Mutating a minibinder against an arthropod NTF2-related export protein

The starting design was a 67-residue minibinder that laid its strands, a long loop and its second helix against a mostly helical face of an arthropod NTF2-related export protein. All structures here were modeled, and the binding outcomes are predictions drawn from them, not measurements.

Target sequence: MSLNPQYEEIGKGFVQQYYAIFDDPVNRENVVHFYSATDSFMTFEGRQIQGAPKILEKVQSLSFQKISIVITTVDSQPTFDGGVLISVLGRLKCDDDPPHSFSQIFLLKPNGGSFLVAHDIFRLNIHNSA

Starting binder sequence: MTRKELRKLIKEGKAKRIKDYIYYYKIEGDYYLRLLFVGDSDDDVFLVFSIKIKKNIEKIVEKIKRQ

Folding the sequences together gives this model.
């Protein structure tokens, strides 16, 4: 187990790929193929969802007519088990709503010479509700 | 796959570099968005992700190019 020297390129490439697919309503559901059928964890606005089938249900429940995502910052770190930890800051605009800032964290885990999203944490940056 | 094989596919129009390490492939009428890296050897190309794209491949390609 060692640090992946290509962590920065993997992180940037993954983010470009993920959001380009997610932005397109016809292909949005195909992001499910980044995840494990049984083991991937998604926390979406504080709600925990496990496994690609339930993650797909969540993604499908977000079927906006229009969404526009602009990524402003991507930070990547190598993990001790050869994975990539990714922190994303961006803005999203759904339909005619005002734009909102968001944060998303991905943990990519090695899997048979490729990667999968082992963890995915999404939050809108609206933490004034306490 | 080798770098030479990848260059041949690109010349034949079966693969195209979009930006950096991101490519799209056309395989038997289907389109795939792929993330590829060259390994330590100049001959090695590693497939990191491959996602089938149903429709709108050109729109997705343009979105990636504009990032």
């Amino acid at each position: 187990m060692s640090l992946n020297p290509q962590y920065e390129e993997i992180g940037k490439g993954f983010v470009q790929q993920y959001y380009a697919i997610f932005d397109d309503p016809v292909n949005r559901e195909n992001v499910v193929h980044f995840y494990s059928a049984t083991d991937s964890f998604m926390t979406f606005e504080g709600r925990q969802i496990q496994g690609a089938p339930k993650i797909l249900e969540k993604v499908q429940s977000l079927s906006f007519q229009k969404i526009s995502i602009v990524i402003t910052t991507v930070d990547s770190q190598p993990t001790f088990d050869g994975g990539v930890l990714i922190s994303v800051l961006g803005r999203l605009k759904c339909d005619d709503d005002p734009p909102h800032s968001f944060s998303q964290i991905f943990l990519l885990k090695p899997n048979g010479g490729s990667f999968l999203v082992a963890h995915d944490i999404f939050r809108l940056n609206i933490h004034n509700s306490a | 796959m080798t770098r030479k094989e990848l260059r041949k596919l690109i010349k034949e129009g079966k693969a195209k570099r979009i930006k950096d390490y991101i490519y799209y492939y056309k395989i038997e009428g289907d389109y795939y968005l792929r993330l590829l890296f060259v390994g330590d050897s100049d001959d090695d190309v590693f497939l990191v992700f491959s996602i089938k794209i149903k429709k709108n491949i050109e729109k997705i390609v343009e979105k990636i190019k504009r990032q």

Binder Phe49 sat among target Phe14, Phe34, Leu108 and Phe115, while binder Ile51 and Ile53 covered target Ile21. Along the binder's third strand, Leu33 met target Gln17 and Ile21, Leu35 met target Gly13, and Phe37 met target Gln6 and Ile10. The long loop made backbone hydrogen bonds to target Asn27 and Asn30, and the second helix lay over target Ala20, Asp23 and Asp24. Each variant was made from the best binder so far, called the parent.

Where Tyr21 to Arg, Leu33 to His and Ile64 to Tyr were made, predicted affinity fell steeply. The original residues had touched target Glu9, the Gln17 and Ile21 pair, and Ala20, respectively. The variant could not be placed reliably, so its contacts were unknown. A polar histidine may have suited target Ile21 poorly, but no single mutation could be blamed.

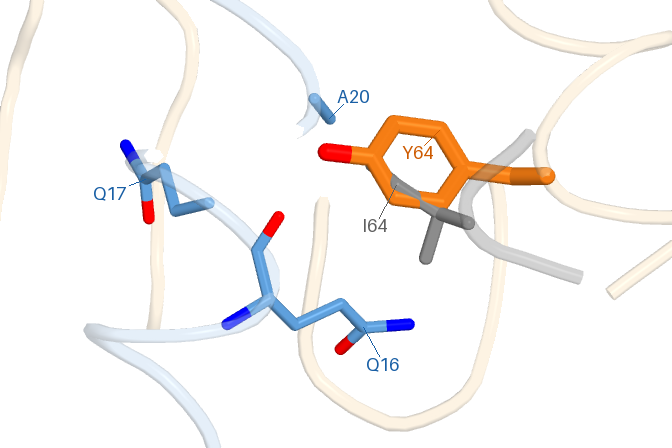
Ile64 to Tyr near target Gln16, Gln17 and Ala20, with the old side chain gray, the new one orange and target residues blue. Throughout, dashed lines are the polar contacts of just the one model drawn; the text follows the consensus of the predictions, so the two can differ.

For the variant with Asp20 to Asn and Lys54 to Ser, the predicted verdict was an equivalent binder. Position 20 stayed at the fringe of the interface. Ser54 kept the backbone hydrogen bond to target Asn27 and exchanged lysine's salt bridge with target Glu29 for a hydrogen bond to target Asn30, plausibly an even trade. The parent was retained.

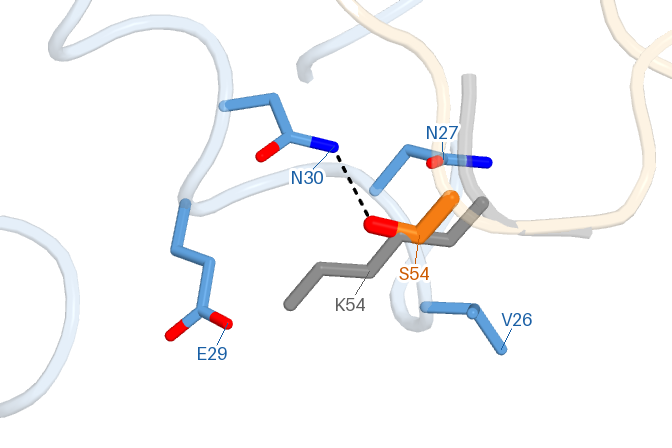
Lys54 to Ser beside target Asn27, Glu29 and Asn30.

Against the target, Asp20 to Gln, Leu33 to Thr and Asn56 to Phe made for a far worse predicted binder. No dependable arrangement of the complex emerged. Threonine may have been too short to replace leucine against target Gln17 and Ile21, and a phenylalanine side chain could not supply Asn56's hydrogen bond to target Asp24.

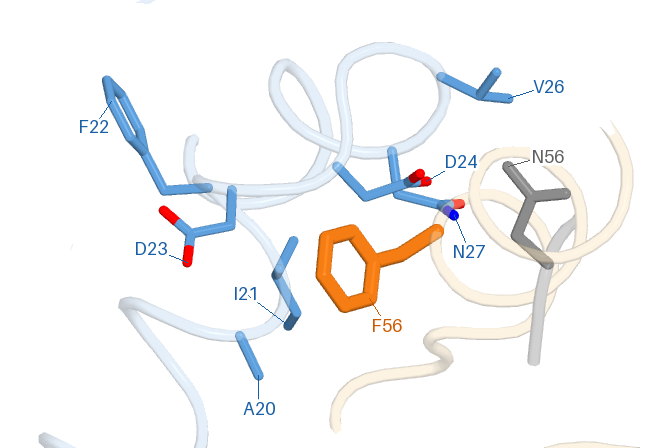
Asn56 to Phe, overlaid on the parent's pose, near target Asp23, Asp24 and Asn27.

The binder was changed by Tyr21 to His and Asp40 to Glu, and predicted binding improved. The smaller histidine ring still rested against target Glu9, while position 40 had no lasting contact in either form. Elsewhere, binder Phe46 gained contact with target Phe115 and binder Val48 with target Ile10, though binder Asn56 lost its packing against target Asp24. The benefit may therefore have been indirect. This variant became the parent.

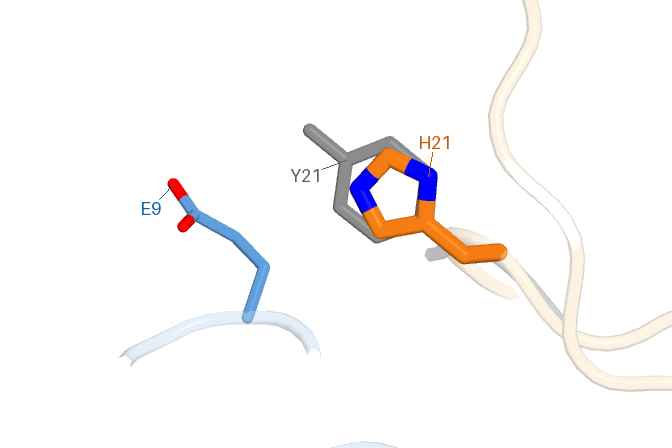
Tyr21 to His beside target Glu9.

With Arg34 to Val and Val48 to Ile, modeled affinity climbed. Position 34 only grazed target Gln17 before and after. Ile48 kept a backbone hydrogen bond to target Ser114 and still leaned on target Phe115, but lost the backbone bond to that residue and the contact with target Ile10. These contacts did not explain the gain, although valine's preference for strands may have helped at position 34. Both mutations were carried forward.

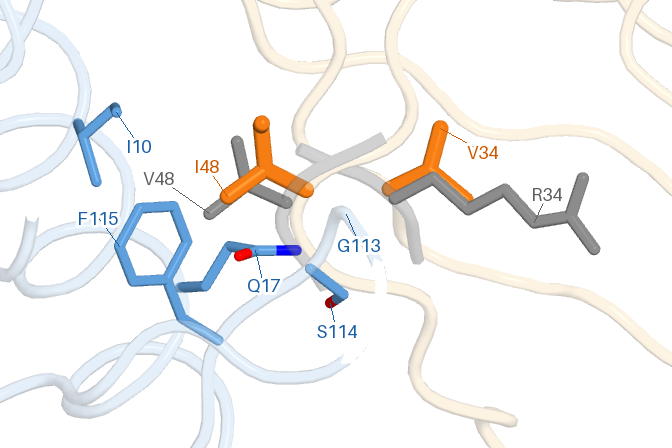
Val48 to Ile and Arg34 to Val, with target Ile10, Gln17, Ser114 and Phe115.

The variant carrying Asp20 to Ile, Leu47 to Ala and Ile60 to Leu was predicted to be severely impaired. Its position on the target was uncertain. In this parent, Asp20 formed a salt bridge with target Lys12, which isoleucine could not make. Binder Leu47 and Ile60 had only skimmed the target, so any harm there may have come through the binder's own fold.

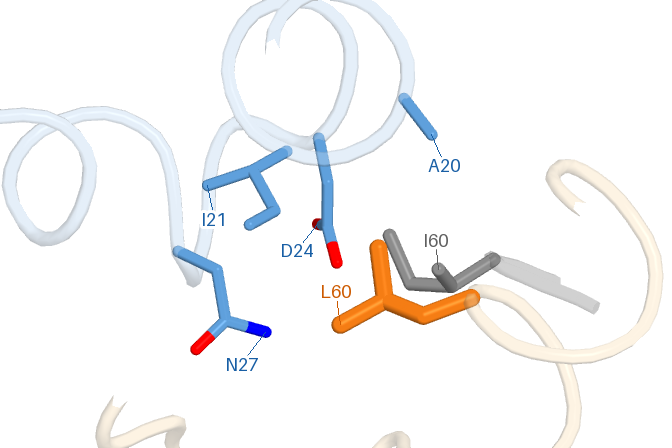
Ile60 to Leu near target Ala20, Asp24 and Asn27.

Tyr25 to Phe, Val38 to Leu and Ile64 to Leu made for an essentially unchanged binder in the prediction. Strand positions 25 and 38 had no persistent contact either way. Leu64 reached target Gln16 as well as Ala20, but binder Gln67 and Lys63 lost their packing against those same residues, perhaps canceling the gain. The parent stayed.

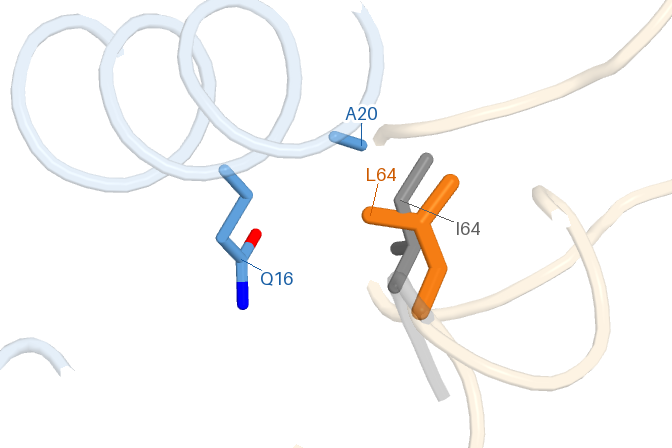
Ile64 to Leu beside target Gln16 and Ala20.

The parent was changed by Asp20 to Glu, Phe37 to Tyr and Ile53 to Met, and computed binding weakened. Despite keeping the charge, Glu20 lost the salt bridge to target Lys12. Tyr37 hydrogen bonded to target Gln6 but gave up target Glu9 and Ile10, while Met53 kept target Ile21 and added Asn27. The new contacts apparently did not repay the lost ion pair and nonpolar packing.

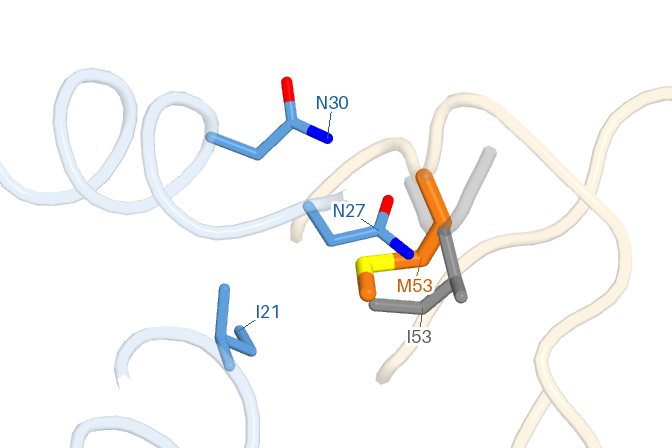
Ile53 to Met near target Ile21, Asn27 and Asn30.

Where Ile51 to Ser and Ile60 to Tyr were made, expected affinity dropped sharply. Ile51 had nestled against target Ile21, His33 and Phe34, a largely nonpolar patch that a small, polar serine would probably leave uncovered. Tyrosine also added bulk where the binder's helix passed close to target Ala20. With no trustworthy model of the complex, both explanations remained inferences.

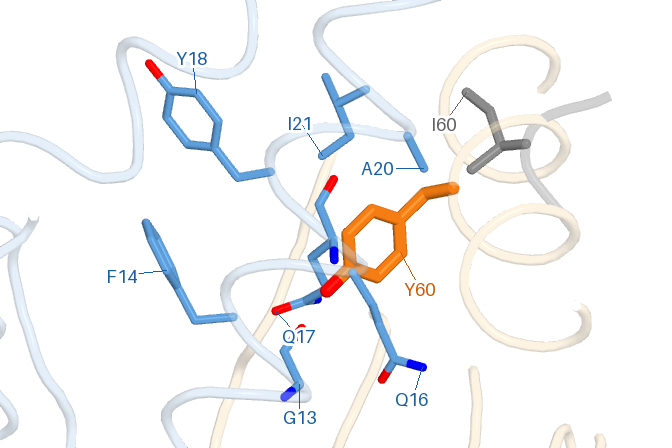
Ile60 to Tyr, overlaid on the parent's pose, near target Gln17, Ala20 and Ile21.

For Phe37 to Lys with Lys52 to Gly, the computed verdict was a greatly impaired binder. It found no well-defined seat on the target. Lysine put a charge where an aromatic ring had covered target Gln6, Glu9 and Ile10. Glycine could in principle keep Lys52's backbone hydrogen bond to target Asn30, but may have loosened the loop.

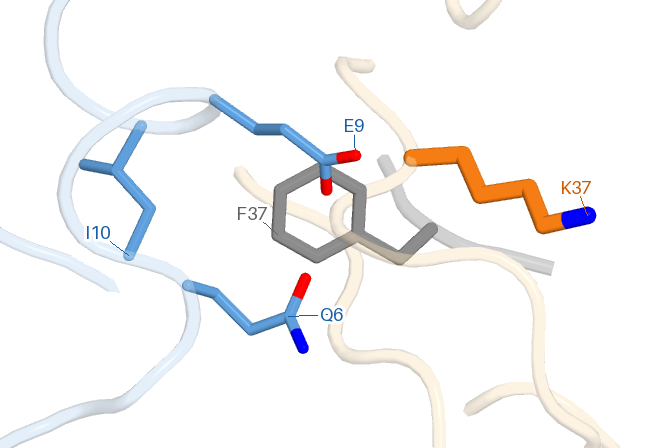
Phe37 to Lys beside target Gln6, Glu9 and Ile10.

His21 to Trp, Leu35 to Gln and Ile60 to Ala made for a much poorer predicted binder. Trp21 lost the contact with target Glu9, and Ala60 only brushed target Ala20. Gln35 stayed over target Gly13 and added hydrogen bonds to the target backbone at Glu9, Ile10 and Phe14. A helix already satisfies most of its own backbone groups, so those bonds may have offered little in return for burying a polar side chain.

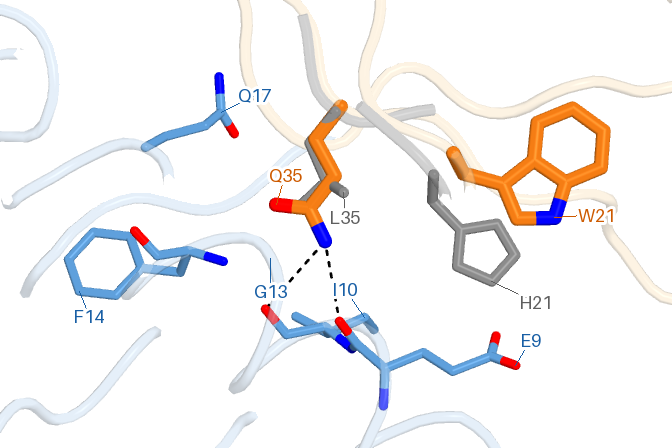
Leu35 to Gln and His21 to Trp, with target Glu9, Ile10, Gly13 and Phe14.

The binder received Ala15 to Val, Leu47 to Ala and Ile48 to Val, and an enhancement in predicted binding followed. Position 15 made no stable contact, and position 47 remained marginal beside target Gly113 and Ser114. The restored Val48 lay against target Ser114 and Phe115 without Ile48's backbone hydrogen bond. Binder Phe49 gained backbone bonds to target Gln17 and Ser114, and binder Leu35 reached target Gln17, suggesting that the strands had settled into a better fit. This variant became the parent.

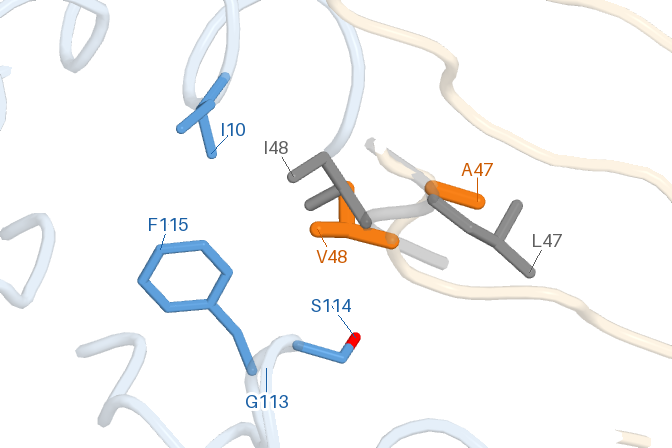
Ile48 to Val and Leu47 to Ala near target Gly113, Ser114 and Phe115.

With Val38 to Ile and Lys55 to Met, predicted affinity declined. Ile38 lost a faint contact with target Gln6, while Met55 reproduced lysine's contacts with target Val26 and Asn27. Binder Leu35 drew away from target Gln17, and binder Val48 from target Ser114, so the cost may have lain in how the strands sat.

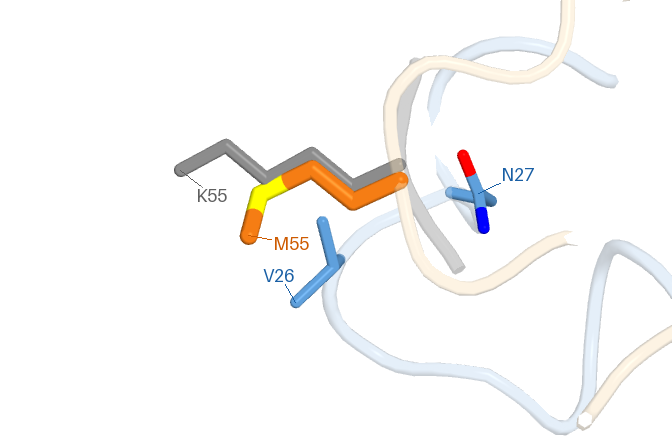
Lys55 to Met beside target Val26 and Asn27.

The variant with Phe46 to Ile, Ala47 to Gly and Lys55 to Gly was predicted to be an improved binder. Ile46 gave up target Gln6 and merely grazed target Gly113, Gly47 stayed marginal, and Gly55 let go of target Val26 and Asn27. The gains came elsewhere: binder Ile53 reached target Asn27, binder Lys59 formed a salt bridge with target Asp24, and binder Gln67 hydrogen bonded to the backbone of target Gln16. Smaller side chains may have let the loop and helix settle. All three mutations were carried forward.

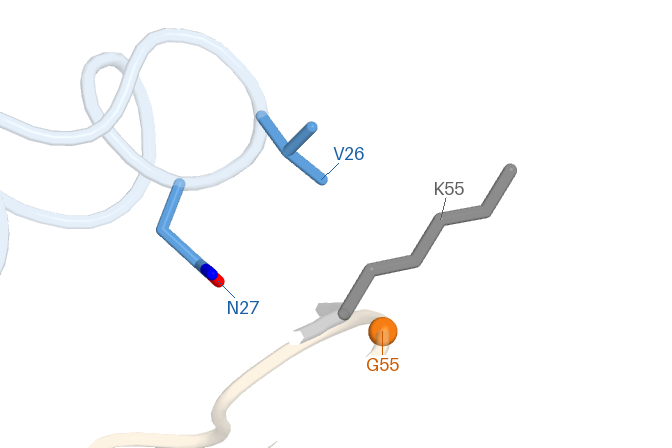
Lys55 to Gly beside target Val26 and Asn27.

Against the target, Leu33 to Phe and Val34 to Gln made for a far weaker modeled binder. Phe33 still touched target Gln17 and Ile21 but lost the backbone hydrogen bond to Gln17, and binder Gln67 lost its bond to target Gln16. Gln34 remained peripheral. The larger ring may have pushed the strand outward, though losing valine could also have mattered.

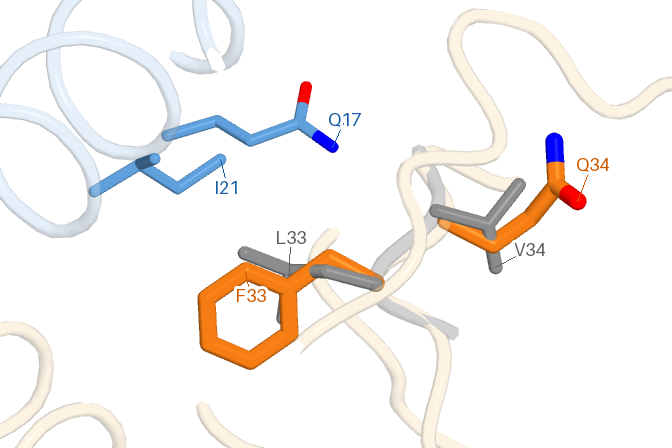
Leu33 to Phe and Val34 to Gln near target Gln17 and Ile21.

The parent was changed by Val48 to Leu, Lys54 to Gly and Lys63 to Ile, with no net effect on predicted binding. Leu48 added target Ile10 and Ser114 to its contacts, while binder Ile60 lost target Ala20. Gly54 preserved the backbone bond to target Asn27, and Ile63 still met target Ala20, suggesting that neither contact required lysine. The parent was kept.

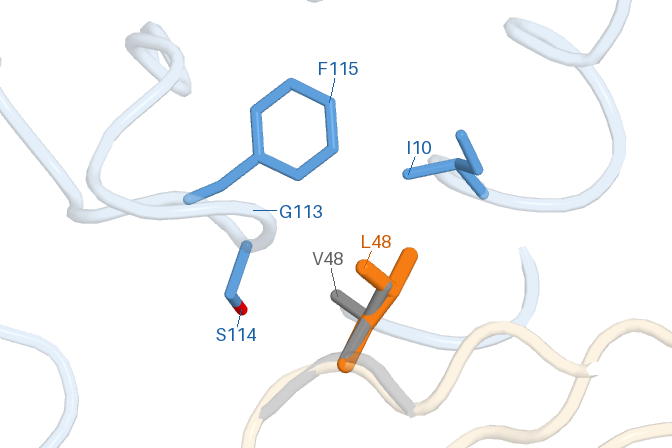
Val48 to Leu near target Ile10, Ser114 and Phe115.

Where Leu35 to Gly, Phe37 to Met and Gln67 to Ala were made, computed affinity plunged. Gly35 no longer covered target Gly13 and scarcely reached Gln17, Met37 retained only target Ile10, and Ala67 lost target Gln16. Contacts also disappeared between binder His21 and target Glu9 and between binder Val48 and target Phe115, consistent with a wider loosening of the interface.

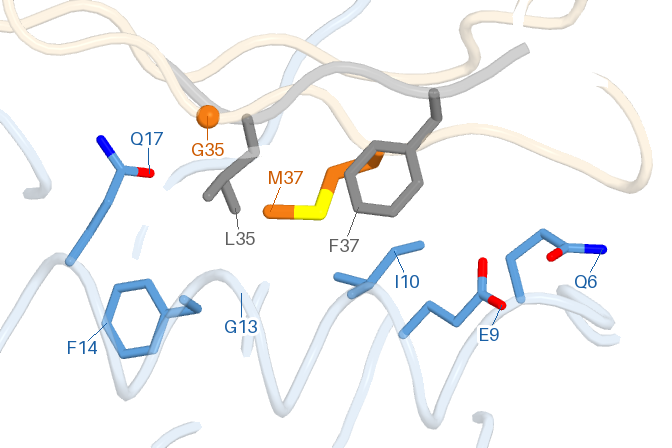
Phe37 to Met and Leu35 to Gly, with target Gln6, Ile10, Gly13 and Gln17.

The best design was therefore the variant that introduced Ile46, Gly47 and Gly55, having inherited Val15, His21, Val34 and Glu40, with position 48 back at valine. It was predicted to bind far better than the start, and its interface was modeled with confidence.

Final binder sequence: MTRKELRKLIKEGKVKRIKDHIYYYKIEGDYYLVLLFVGESDDDVIGVFSIKIKGNIEKIVEKIKRQ

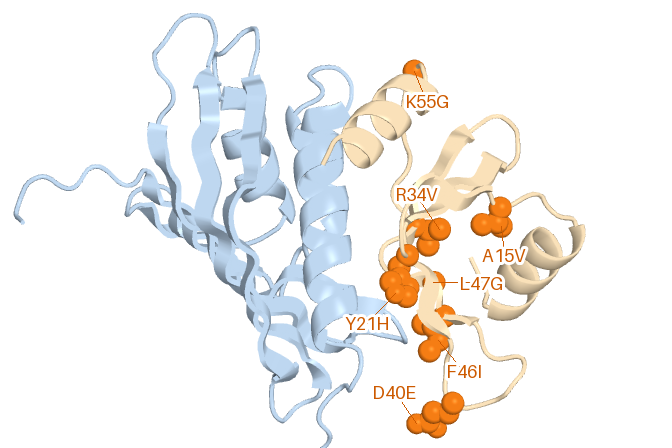
The final complex, with the target pale blue, the binder pale orange and side chains that differ from the start as orange spheres.

The predictions favored a binder that preserved its nonpolar center. That meant leucine at 33 against target Gln17 and Ile21, leucine at 35 over target Gly13, phenylalanine at 37 across target Gln6, Glu9 and Ile10, and isoleucines at 51 and 53 around target Ile21. Binder Phe49 occupied the target's aromatic cluster, although no replacement was tested. Around this center, the best design used backbone hydrogen bonds to target Gln17, Asn27, Asn30 and Ser114, a lysine at 59 for target Asp24, and a glutamine at 67 for target Gln16.

Binder positions 48 and 64 accepted similar aliphatic side chains, and position 54 accepted small ones. Predicted gains came mostly with changes at the edges, including smaller residues at 21, 34, 46, 47 and 55. The changes to avoid were polar or differently sized residues at 33, 35, 37 and 51, and replacements of Ile60, though each was tested only alongside other mutations. Extra hydrogen bonds did not rescue variants that had disturbed the nonpolar center.